# Reading an Interface Residue by Residue: A Minibinder on an S-Layer Homology Domain

The target is an S-layer homology domain-containing protein from Eubacteriales, and the sequence below may be just one domain of it. Domains of this family commonly anchor proteins to the bacterial cell wall. Every structure and every outcome in these notes was computed; nothing was measured at the bench.

Target sequence: MNFVVARKIMPSTGYMRYSPTAKITRAEFLMMIMKAYNIAPDLNPVDNFDDADQTEYSGYLAAAKRLKLSNGVGDNKFAPNAVITRQETFTFLYNILTLTNKLGEGEIEKKVSDFNDGNVVADWAREPMQKLISAGIIQGSDNYIIPYSNTTRAEFAQIIYNLLKK

The site combined helical and loop residues. Its helices offered Y15, Y18, M32, F156, A157, I160, Y161 and L164, a largely greasy and aromatic surface. Around it lay the positively charged K35, R153, K165 and K166, and loop residues S12, P20 and N38 sat at the margins.

The binder was a minibinder of 83 residues built from three helices.

Starting design: NEIDLSNPEDLELFLFIFLEALIDIKAEAKAKKIKLSYAELESLLEKRMKEAFKEKGLEGYTFAKSDIKKQMKEISDFVKEIQ

A model of the two together, with the target as the first chain:
Amino acid sequence: MNFVVARKIMPSTGYMRYSPTAKITRAEFLMMIMKAYNIAPDLNPVDNFDDADQTEYSGYLAAAKRLKLSNGVGDNKFAPNAVITRQETFTFLYNILTLTNKLGEGEIEKKVSDFNDGNVVADWAREPMQKLISAGIIQGSDNYIIPYSNTTRAEFAQIIYNLLKK
Amino acid sequence: NEIDLSNPEDLELFLFIFLEALIDIKAEAKAKKIKLSYAELESLLEKRMKEAFKEKGLEGYTFAKSDIKKQMKEISDFVKEIQ
């Protein structure tokens, strides 16, 4: 039994059972975003990631592969239980918003290269991140992107909530 | 232990559970090709959120129905997709 009530009692183990800073997995994030944007799971997947057939996410991962929302992590693997990084989060968002024509026009002129750590963004994440910055969907923190940091449940909720308000 | 949305940790917890439940309800409604009235959605969302709090070991926490109404209003376009 997991308790947020840990902040009241403050035993370290109780606090760690659930927290807004808890990380979110690649499959959890992708499935939630696909659901939010009406992207249906494949009912009878025929070309899936090798590690998807052992998960509840199987239909969503097959659809994501078919629709090119994700190419996985190599060797036909998705790594569904890996904690998602911020640049992976933004790449999934970009792909889904592009597929659904919900990205919007870019009005923000700030570039990825204008961030103090813009040069450490992975090549495959650079254009997605630039488009999200231009659209005002992400803005960094204190002029940092922090692309390899893990996305928390709090960050997930904030990102999705802000997108749905627009 | 009532959720206090002016507390940042409570707000983040509430929003995550709220969005997770709402998004799941939307996906289920689309799959079943059903529409939900605003009142039906609010009631189902309240039920699902109470179940989610219990699942996470947080059944001692409560939230006001008005908190759900407030957040549904803030994302009204998304809510209309279910109606």
């Amino acid at each position: 039994m997991n308790f947020v009530v840990a902040r009241k009692i403050m035993p370290s183990t109780g606090y760690m059972r659930y927290s807004p800073t808890a990380k979110i997995t690649r499959a959890e994030f992708l499935m939630m975003i696909m659901k939010a944007y009406n992207i249906a799971p494949d009912l009878n997947p025929v070309d899936n990631f090798d590690d998807a057939d052992q998960t509840e996410y199987s239909g969503y991962l097959a659809a994501a592969k078919r629709l090119k929302l994700s190419n996985g992590v190599g060797d036909n693997k998705f790594a569904p239980n890996a904690v998602i990084t911020r640049q992976e989060t933004f790449t999934f968002l970009y792909n889904i918003l592009t597929l659904t024509n919900k990205l919007g026009e870019g009005e923000i002129e700030k570039k990825v290269s204008d961030f103090n750590d813009g040069n450490v963004v992975a090549d495959w994440a650079r254009e997605p991140m630039q488009k999200l910055i231009s659209a005002g969907i992400i803005q960094g923190s204190d002029n940092y992107i922090i692309p390899y940091s893990n996305t928390t449940r709090a960050e997930f909720a904030q990102i999705i909530y802000n997108l749905l308000k627009k | 232990n009532e959720i206090d949305l002016s507390n940042p940790e409570d707000l983040e917890l509430f929003l995550f559970i709220f969005l997770e439940a709402l998004i799941d309800i939307k996906a289920e409604a689309k799959a079943k090709k059903i529409k939900l009235s605003y009142a039906e959605l609010e009631s189902l969302l309240e039920k699902r959120m109470k179940e989610a709090f219990k699942e996470k070991g947080l059944e001692g926490y409560t939230f006001a129905k008005s908190d759900i109404k407030k957040q549904m209003k803030e994302i009204s376009d998304f809510v209309k997709e279910i109606q």

Helix 1 of the binder supplied most of the modelled contacts. F16 lay against the target's Y18, R153, F156 and A157; L19 met A157 and Y161; I23 met M32, K35 and A36. At one edge, D24 formed a salt bridge with K35, and K26 hydrogen-bonded to N38 and to the backbone of A36. Helix 3 added I75 against Y161, L164 and K165, F78 against A36 and L164, and E74 in a salt bridge with K165. Helix 2 contributed K56, beside Y18.

Each candidate below altered one or two binder residues and was compared with the working design, meaning the best version so far. For each, try to guess the outcome from the substitution alone.

## 1. E9L/A27I

This candidate made two substitutions in helix 1, E9L and A27I. It ranked far worse than the starting design, which remained the working design.

E9 had only grazed the target's P20, and L9 made no lasting contact at all. At position 27, both the old alanine and the new isoleucine lay against K35. The binder also shifted, and K26 lost its hydrogen bond to N38. That is a modest loss for so large a drop, so the contacts do not fully explain the result, and the pair cannot be separated.

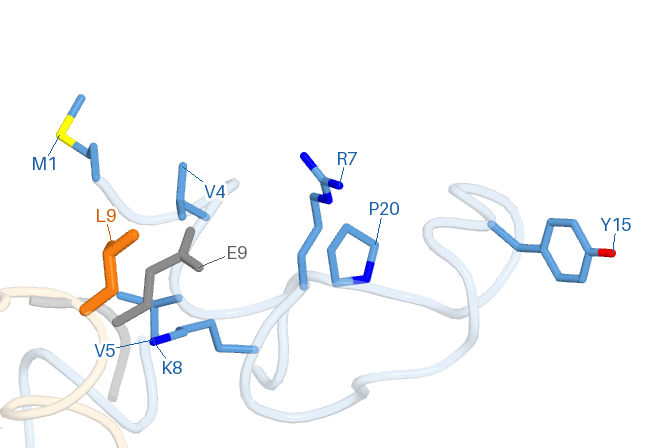
Close-up of E9L, with the old side chain in gray, the new one in orange and target residues including Y15 and P20 in blue. Each close-up shows one of several predicted models, with close polar atoms joined by dashes; a bond that most other predictions lack is treated as absent in the text.

## 2. E55N/I75L

Here E55N in helix 2 was joined with I75L in helix 3. The pair was predicted to bind better than the starting design, and it became the working design.

Position 55 touched nothing on the target before or after. L75 kept all the neighbors of I75, namely Y161, L164 and K165. Leucine and isoleucine are equal in size and equally greasy, so the swap preserved the chemistry of the spot. The contact list does not show where the gain came from; the binder shifted slightly in the model, and either substitution may have contributed.

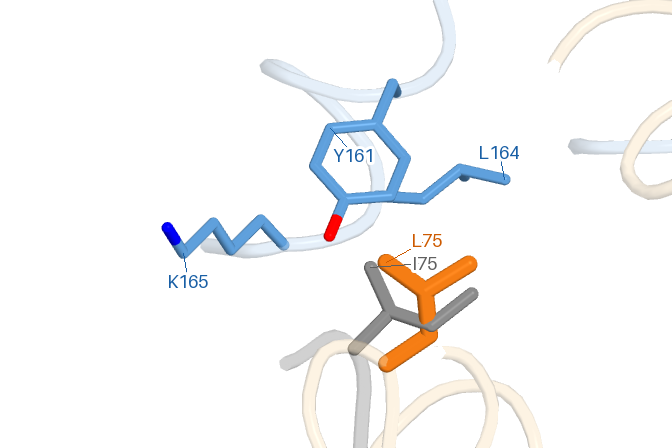
Close-up of I75L beside the target's Y161, L164 and K165.

## 3. F16Q/I23G

Two helix 1 residues changed together, F16Q and I23G. The modelled interface deteriorated badly, and the working design stayed as it was.

F16 had rested against Y18, R153, F156 and A157, while I23 had covered M32, K35 and A36. Neither Q16 nor G23 could be placed reliably in the model. A likely reason is the loss of greasy surface at both positions: glutamine is polar, and glycine has no side chain to offer. How the damage divides between them is unknown.

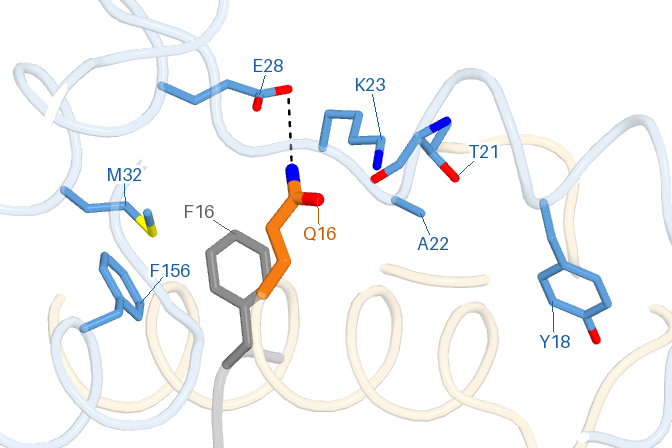
Close-up of F16Q with target residues including Y18, M32 and F156.

## 4. N1T/I23M

This candidate combined N1T, at the loose start of the chain, with I23M in helix 1. It ranked far worse, so the working design was kept.

Residue 1 had no lasting contact with the target in either version. M23 still met K35 and A36 but no longer M32, and L13 elsewhere in helix 1 lost its contact with Y18. Methionine is greasy too, but more flexible than isoleucine, which may have made it a poorer fit here. The contacts point toward position 23 without proving it responsible.

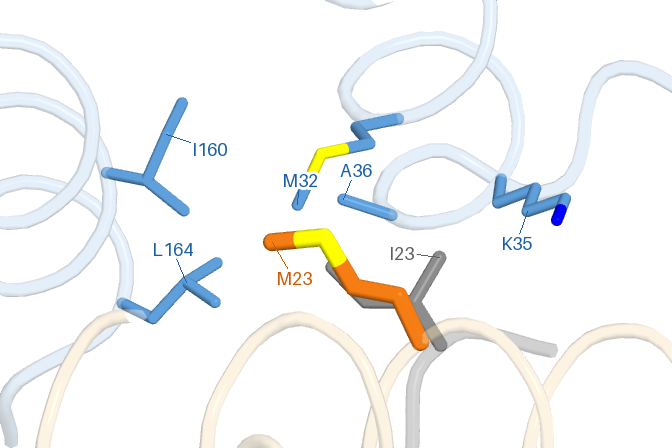
Close-up of I23M with the target's M32, K35, A36, I160 and L164.

## 5. K26Y

One substitution was made, K26Y, near the middle of helix 1. It was predicted to strengthen binding, and the working design now carried Y26 along with N55 and L75.

K26 had reached N38 and the backbone of A36 through hydrogen bonds. Y26 gave up both and instead lay against N38, while the binder shifted a little. Two polar contacts were thus exchanged for one broad aromatic one, and the ranking still rose. Perhaps the ring's larger surface suited this edge better than a charged, flexible chain.

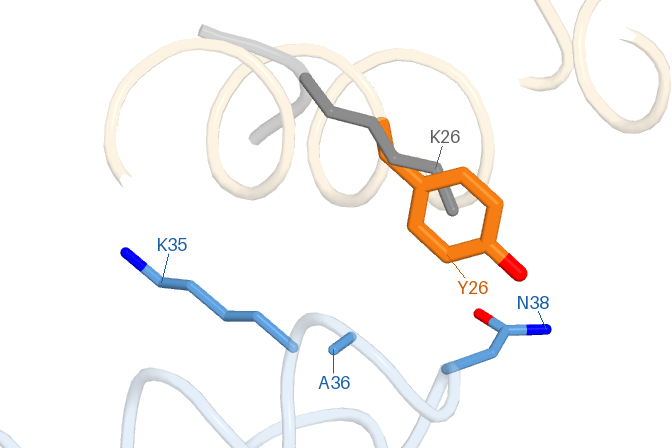
Close-up of K26Y with the target's K35, A36 and N38.

## 6. F16V/Y26Q

Helix 1 changed at two places, F16V and Y26Q. This candidate was predicted to bind far worse, and the working design was unchanged.

V16 touched Y18, R153 and A157 but lost the contacts of F16 with M32 and F156. Q26 only brushed K35, A36 and N38, where Y26 had lain firmly against N38. New polar contacts appeared elsewhere: E20 formed a salt bridge with R153, and Y61 hydrogen-bonded to R17. They did not rescue the candidate. Both substitutions removed an aromatic ring, which probably cost greasy surface, though their shares cannot be told apart.

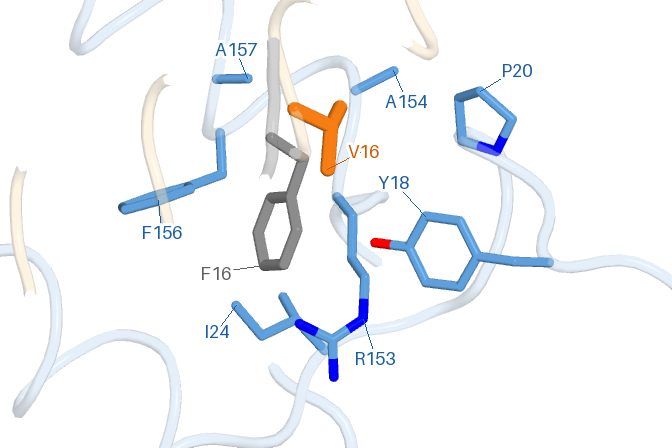
Close-up of F16V with target residues including Y18, R153, F156 and A157.

## 7. D24E/A27V

D24E and A27V altered two neighboring parts of helix 1. The result was expected to hurt binding severely, and the working design stood.

On paper little was lost. E24 kept the salt bridge to K35, and V27 still lay against the same lysine. L19 gained I160 and K56 gained Y18, while F78 lost A36 as the binder shifted. The contacts therefore do not explain the size of the fall. What they do show is that keeping a charge pair is no guarantee of a good prediction.

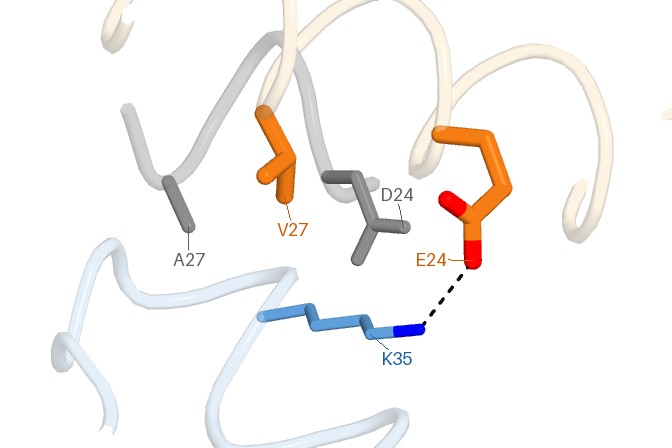
Close-up of D24E and A27V around the target's K35.

## 8. L11R/D24N

Two more helix 1 residues changed, L11R and D24N. The candidate ranked better than its predecessor and became the working design, now with R11, N55, L75, Y26 and N24.

L11 had made no lasting contact, and R11 only skimmed Q158 and Y161. N24 replaced the salt bridge to K35 with a hydrogen bond. Around them, L15 gained A157, L19 gained I160 and Y26 gained A36, while F16 lost A157, Q71 lost its hydrogen bond to Y161 and F78 lost A36. With gains and losses so mixed, the contacts do not settle the cause. They do suggest that a full charge at position 24 was not essential.

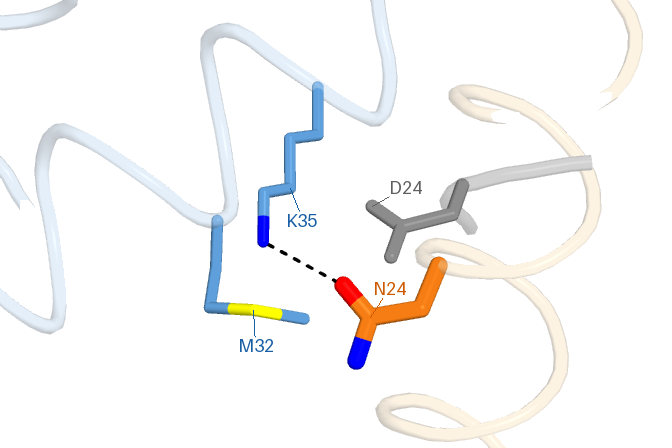
Close-up of D24N with the target's M32 and K35.

## 9. L19P/Q71M

L19P in helix 1 was paired with Q71M in helix 3. Predicted binding weakened greatly, and the working design was retained.

L19 had been in contact with A157, I160 and Y161, in the middle of the greasy patch; Q71 had barely met Y161. Neither P19 nor M71 could be placed with confidence. Proline tends to disrupt a helix, so L19P is the more suspect of the two, though the pair was never split.

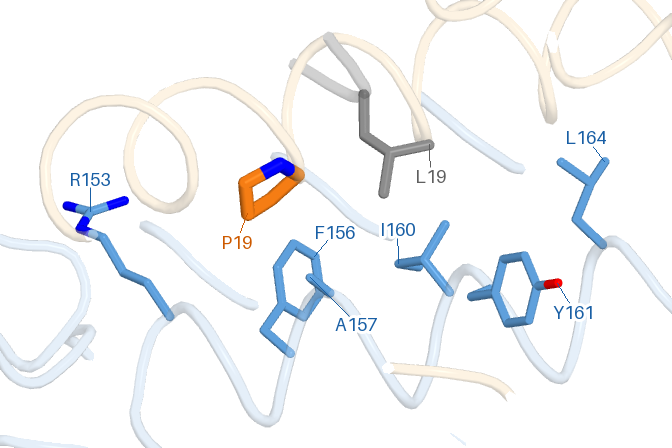
Close-up of L19P with target residues including A157, I160, Y161 and L164.

## 10. A21V

This was a single substitution in helix 1, A21V. It ranked about level with the working design, which was not replaced.

Neither A21 nor V21 made a lasting contact with the target. The only recorded change was that Y26 lost its contact with A36. Since position 21 does not meet the target, a small greasy residue swapped for a slightly larger one had little to alter there.

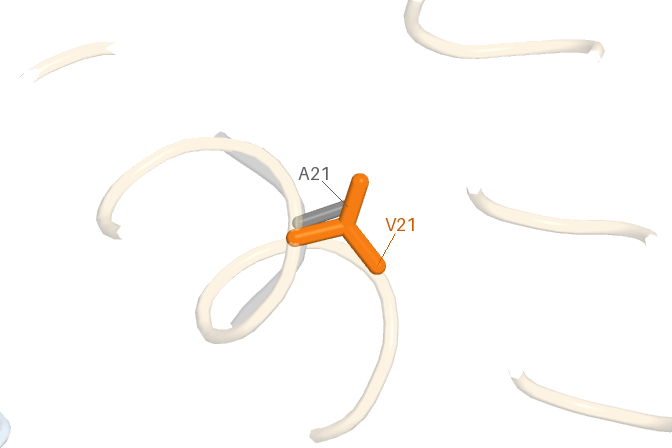
Close-up of A21V, where no target residue is near enough to be drawn.

## 11. L19F/E74R

L19F in helix 1 came together with E74R in helix 3. The candidate was predicted to bind far worse, and the working design held its place.

F19 kept A157, I160 and Y161 and even added L164. R74, however, lost both the hydrogen bond and the packing that E74 had made with Y161, and only grazed K166. The binder shifted, and L15 lost A157. One plausible reason is that arginine brought a positive charge toward the target's lysines, K165 and K166. The larger ring at 19 may also have played a part.

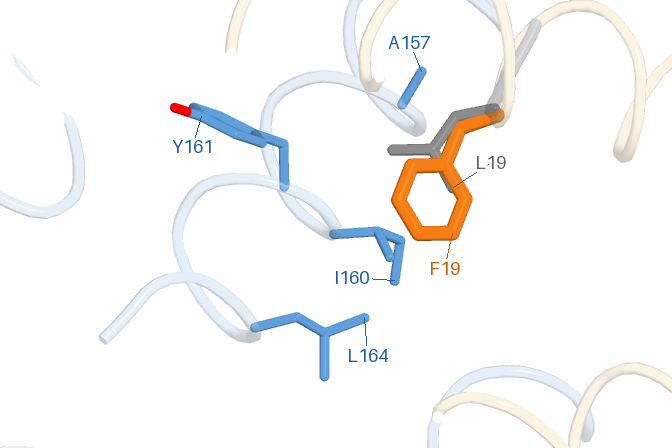
Close-up of L19F, the old binder laid onto the new pose, with the target's A157, I160, Y161 and L164.

## 12. L75R

A lone substitution in helix 3, L75R, was tested next. The modelled interface deteriorated sharply, and L75 was kept.

L75 had been nestled against Y161, L164 and K165, and R75 had no reliable position in the model. Because nothing else changed, the loss belongs to this substitution. Arginine is charged where a greasy residue had served, and K165 carries the same positive charge, so the spot probably repels it.

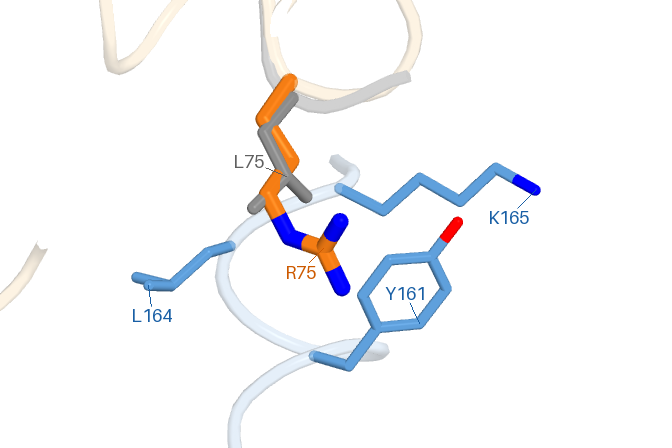
Close-up of L75R, the variant laid onto the earlier design's pose, with the target's Y161, L164 and K165.

## 13. Y26F/E74Q

Y26F in helix 1 was combined with E74Q in helix 3. The pair made no real difference to the ranking, and the working design was not replaced.

F26 stayed against N38 but lost A36. Q74 remained against Y161 without the hydrogen bond E74 had made. Phenylalanine keeps the aromatic ring of tyrosine and drops only its hydroxyl, which may be why position 26 seemed to tolerate it.

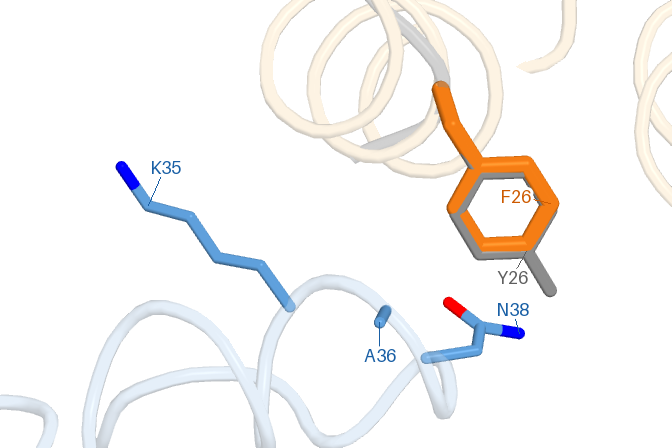
Close-up of Y26F with the target's K35, A36 and N38.

## 14. K30T/F78M

K30T, in helix 1, was joined with F78M, in helix 3. This candidate ranked far worse, and the working design was left alone.

K30 had lain against N38, which T30 only just reached. F78 had met L164, whereas M78 met Q158. The binder shifted, and contacts fell away elsewhere: L19 from I160, E20 from M32 and Y26 from N38. Both new side chains are smaller or slimmer than the old ones, so lost surface may have contributed, but the blame cannot be divided.

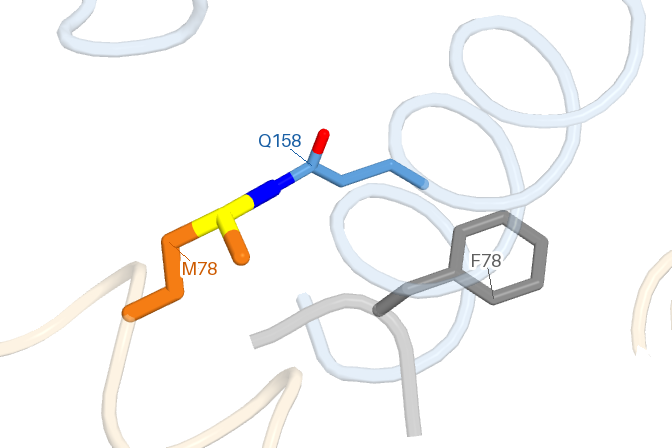
Close-up of F78M, the old binder laid onto the new pose, with the target's Q158.

## 15. L13F/K30W

Two helix 1 residues grew larger, L13F and K30W. The change was expected to hurt binding badly, and the working design stayed.

L13 had touched P20, while F13 turned to Y18. W30 stayed against N38, as K30 had. Elsewhere I23 lost L164, Y26 lost A36, and the backbone of G57 lost its hydrogen bond to S12. Bulky rings may have disturbed the neighboring contacts, though the model does not show which one was at fault.

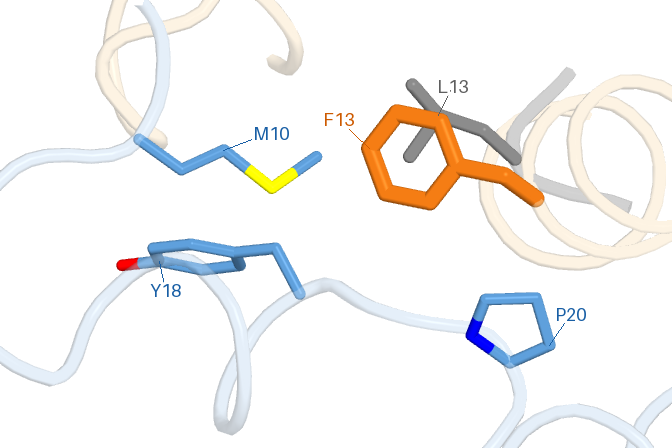
Close-up of L13F with the target's M10, Y18 and P20.

## 16. E74V

E74V, in helix 3, was tried alone. It ranked about the same as the working design, which was kept.

V74 lost the hydrogen bond to Y161 but stayed against that tyrosine and added K165. F16 regained A157, and Q71 regained its contact and hydrogen bond with Y161. Against this, I23 lost L164, G57 lost its backbone hydrogen bond to S12, and L58 lost G14. The gains and losses may have roughly cancelled; in any case, a negative charge at 74 did not appear necessary.

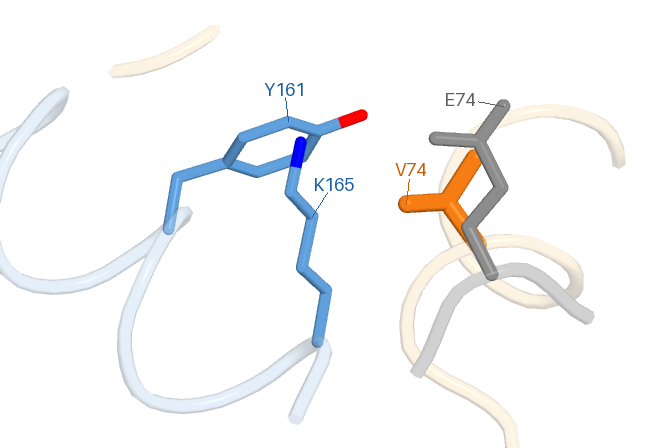
Close-up of E74V with the target's Y161 and K165.

## 17. L13M/E74Q

L13M in helix 1 accompanied E74Q in helix 3. Predicted binding was essentially unchanged, and the working design was not displaced.

M13 moved from P20 to Y18. Q74 stayed against Y161, and the backbone at 74 hydrogen-bonded to the backbone of K166. F16 gained A157, L58 gained Y18 and Q71 hydrogen-bonded to Y161, but E12 lost P20, I23 lost L164 and Y26 lost A36. Methionine is greasy like leucine, which may be why the exchange at 13 was tolerated.

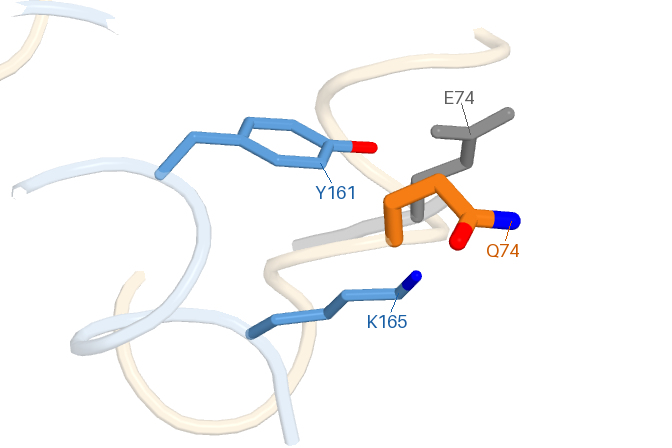
Close-up of E74Q with the target's Y161 and K165.

## 18. L58F

The substitution L58F fell in a binder loop. It too ranked about even with the working design, so L58 was kept.

L58 had rested against G14 and Y15, and F58 moved to Y18. F16 gained A157, Q71 gained a hydrogen bond to Y161, and F78 gained A36. L19 lost I160, Y61 lost Y15, and E74 lost its hydrogen bond to Y161. Both residues are greasy, so this loop position probably accepts either.

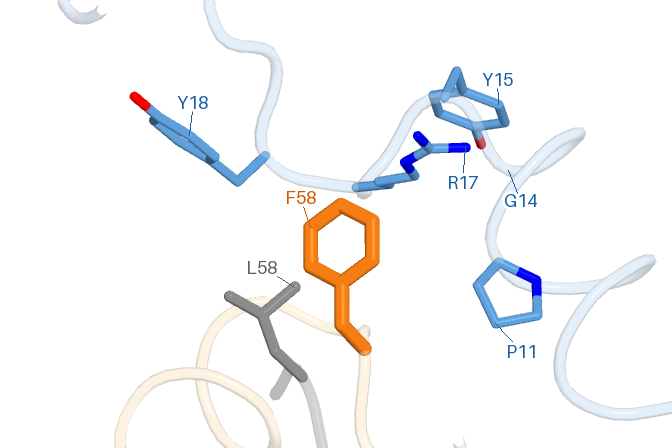
Close-up of L58F with target residues including G14, Y15 and Y18.

## The design that came through

The best design overall was the working design set by L11R/D24N. Relative to the start it carried L11R, D24N, K26Y, E55N and I75L, and it was predicted to bind far better than the starting design, with a confidently modelled interface.

Final design: NEIDLSNPEDRELFLFIFLEALINIYAEAKAKKIKLSYAELESLLEKRMKEAFKNKGLEGYTFAKSDIKKQMKELSDFVKEIQ

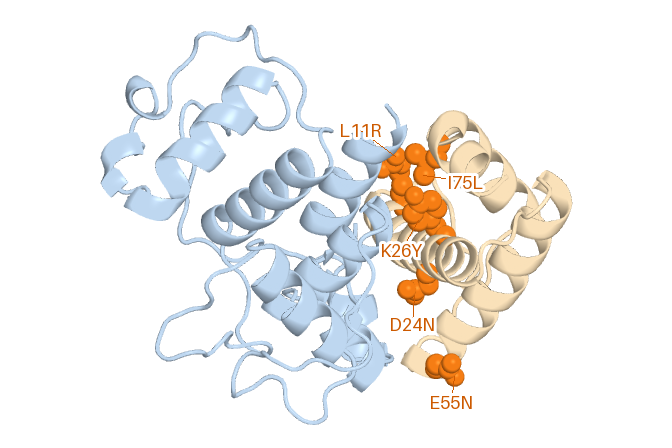
The whole final complex, target in pale blue and binder in pale orange, with the side chains that differ from the start shown as orange spheres.

## What this target wants from a binder

The predictions favor a greasy face on helix 1, set against the target's M32, F156, A157, I160 and Y161. Position 16 is best kept as phenylalanine and position 23 as isoleucine; every replacement tried there ranked far worse, though always alongside a second substitution. Leucine at 19 has similar support, since proline and phenylalanine both failed in pairs.

On helix 3, the clearest lesson is position 75. It wants a greasy side chain against Y161, L164 and K165: leucine and isoleucine both served, and arginine alone was ruinous in the model. Phenylalanine at 78 is worth keeping, with less certainty.

At the edge near A36 and N38, an aromatic residue at 26 is favored. Tyrosine improved on lysine by itself, and phenylalanine looked comparable. Next to K35, asparagine at 24 appears in the best design, but its own share of the gain is unknown. Enlarging alanine 27 is best avoided for now, as both attempts sat in losing pairs, and K30 deserves the same caution.

Other positions look forgiving. Valine at 74 held level, as did glutamine in pairs, while arginine there coincided with a large loss. Valine at 21 and phenylalanine at 58 changed little, and 13 seemed to accept methionine, though phenylalanine there was part of a losing pair.

Overall, the predictions favor filling the greasy patch, keeping helix 1 intact, and keeping added positive charge away from K165 and K166. They also caution against counting contacts alone, since several candidates kept most of theirs and still ranked far worse.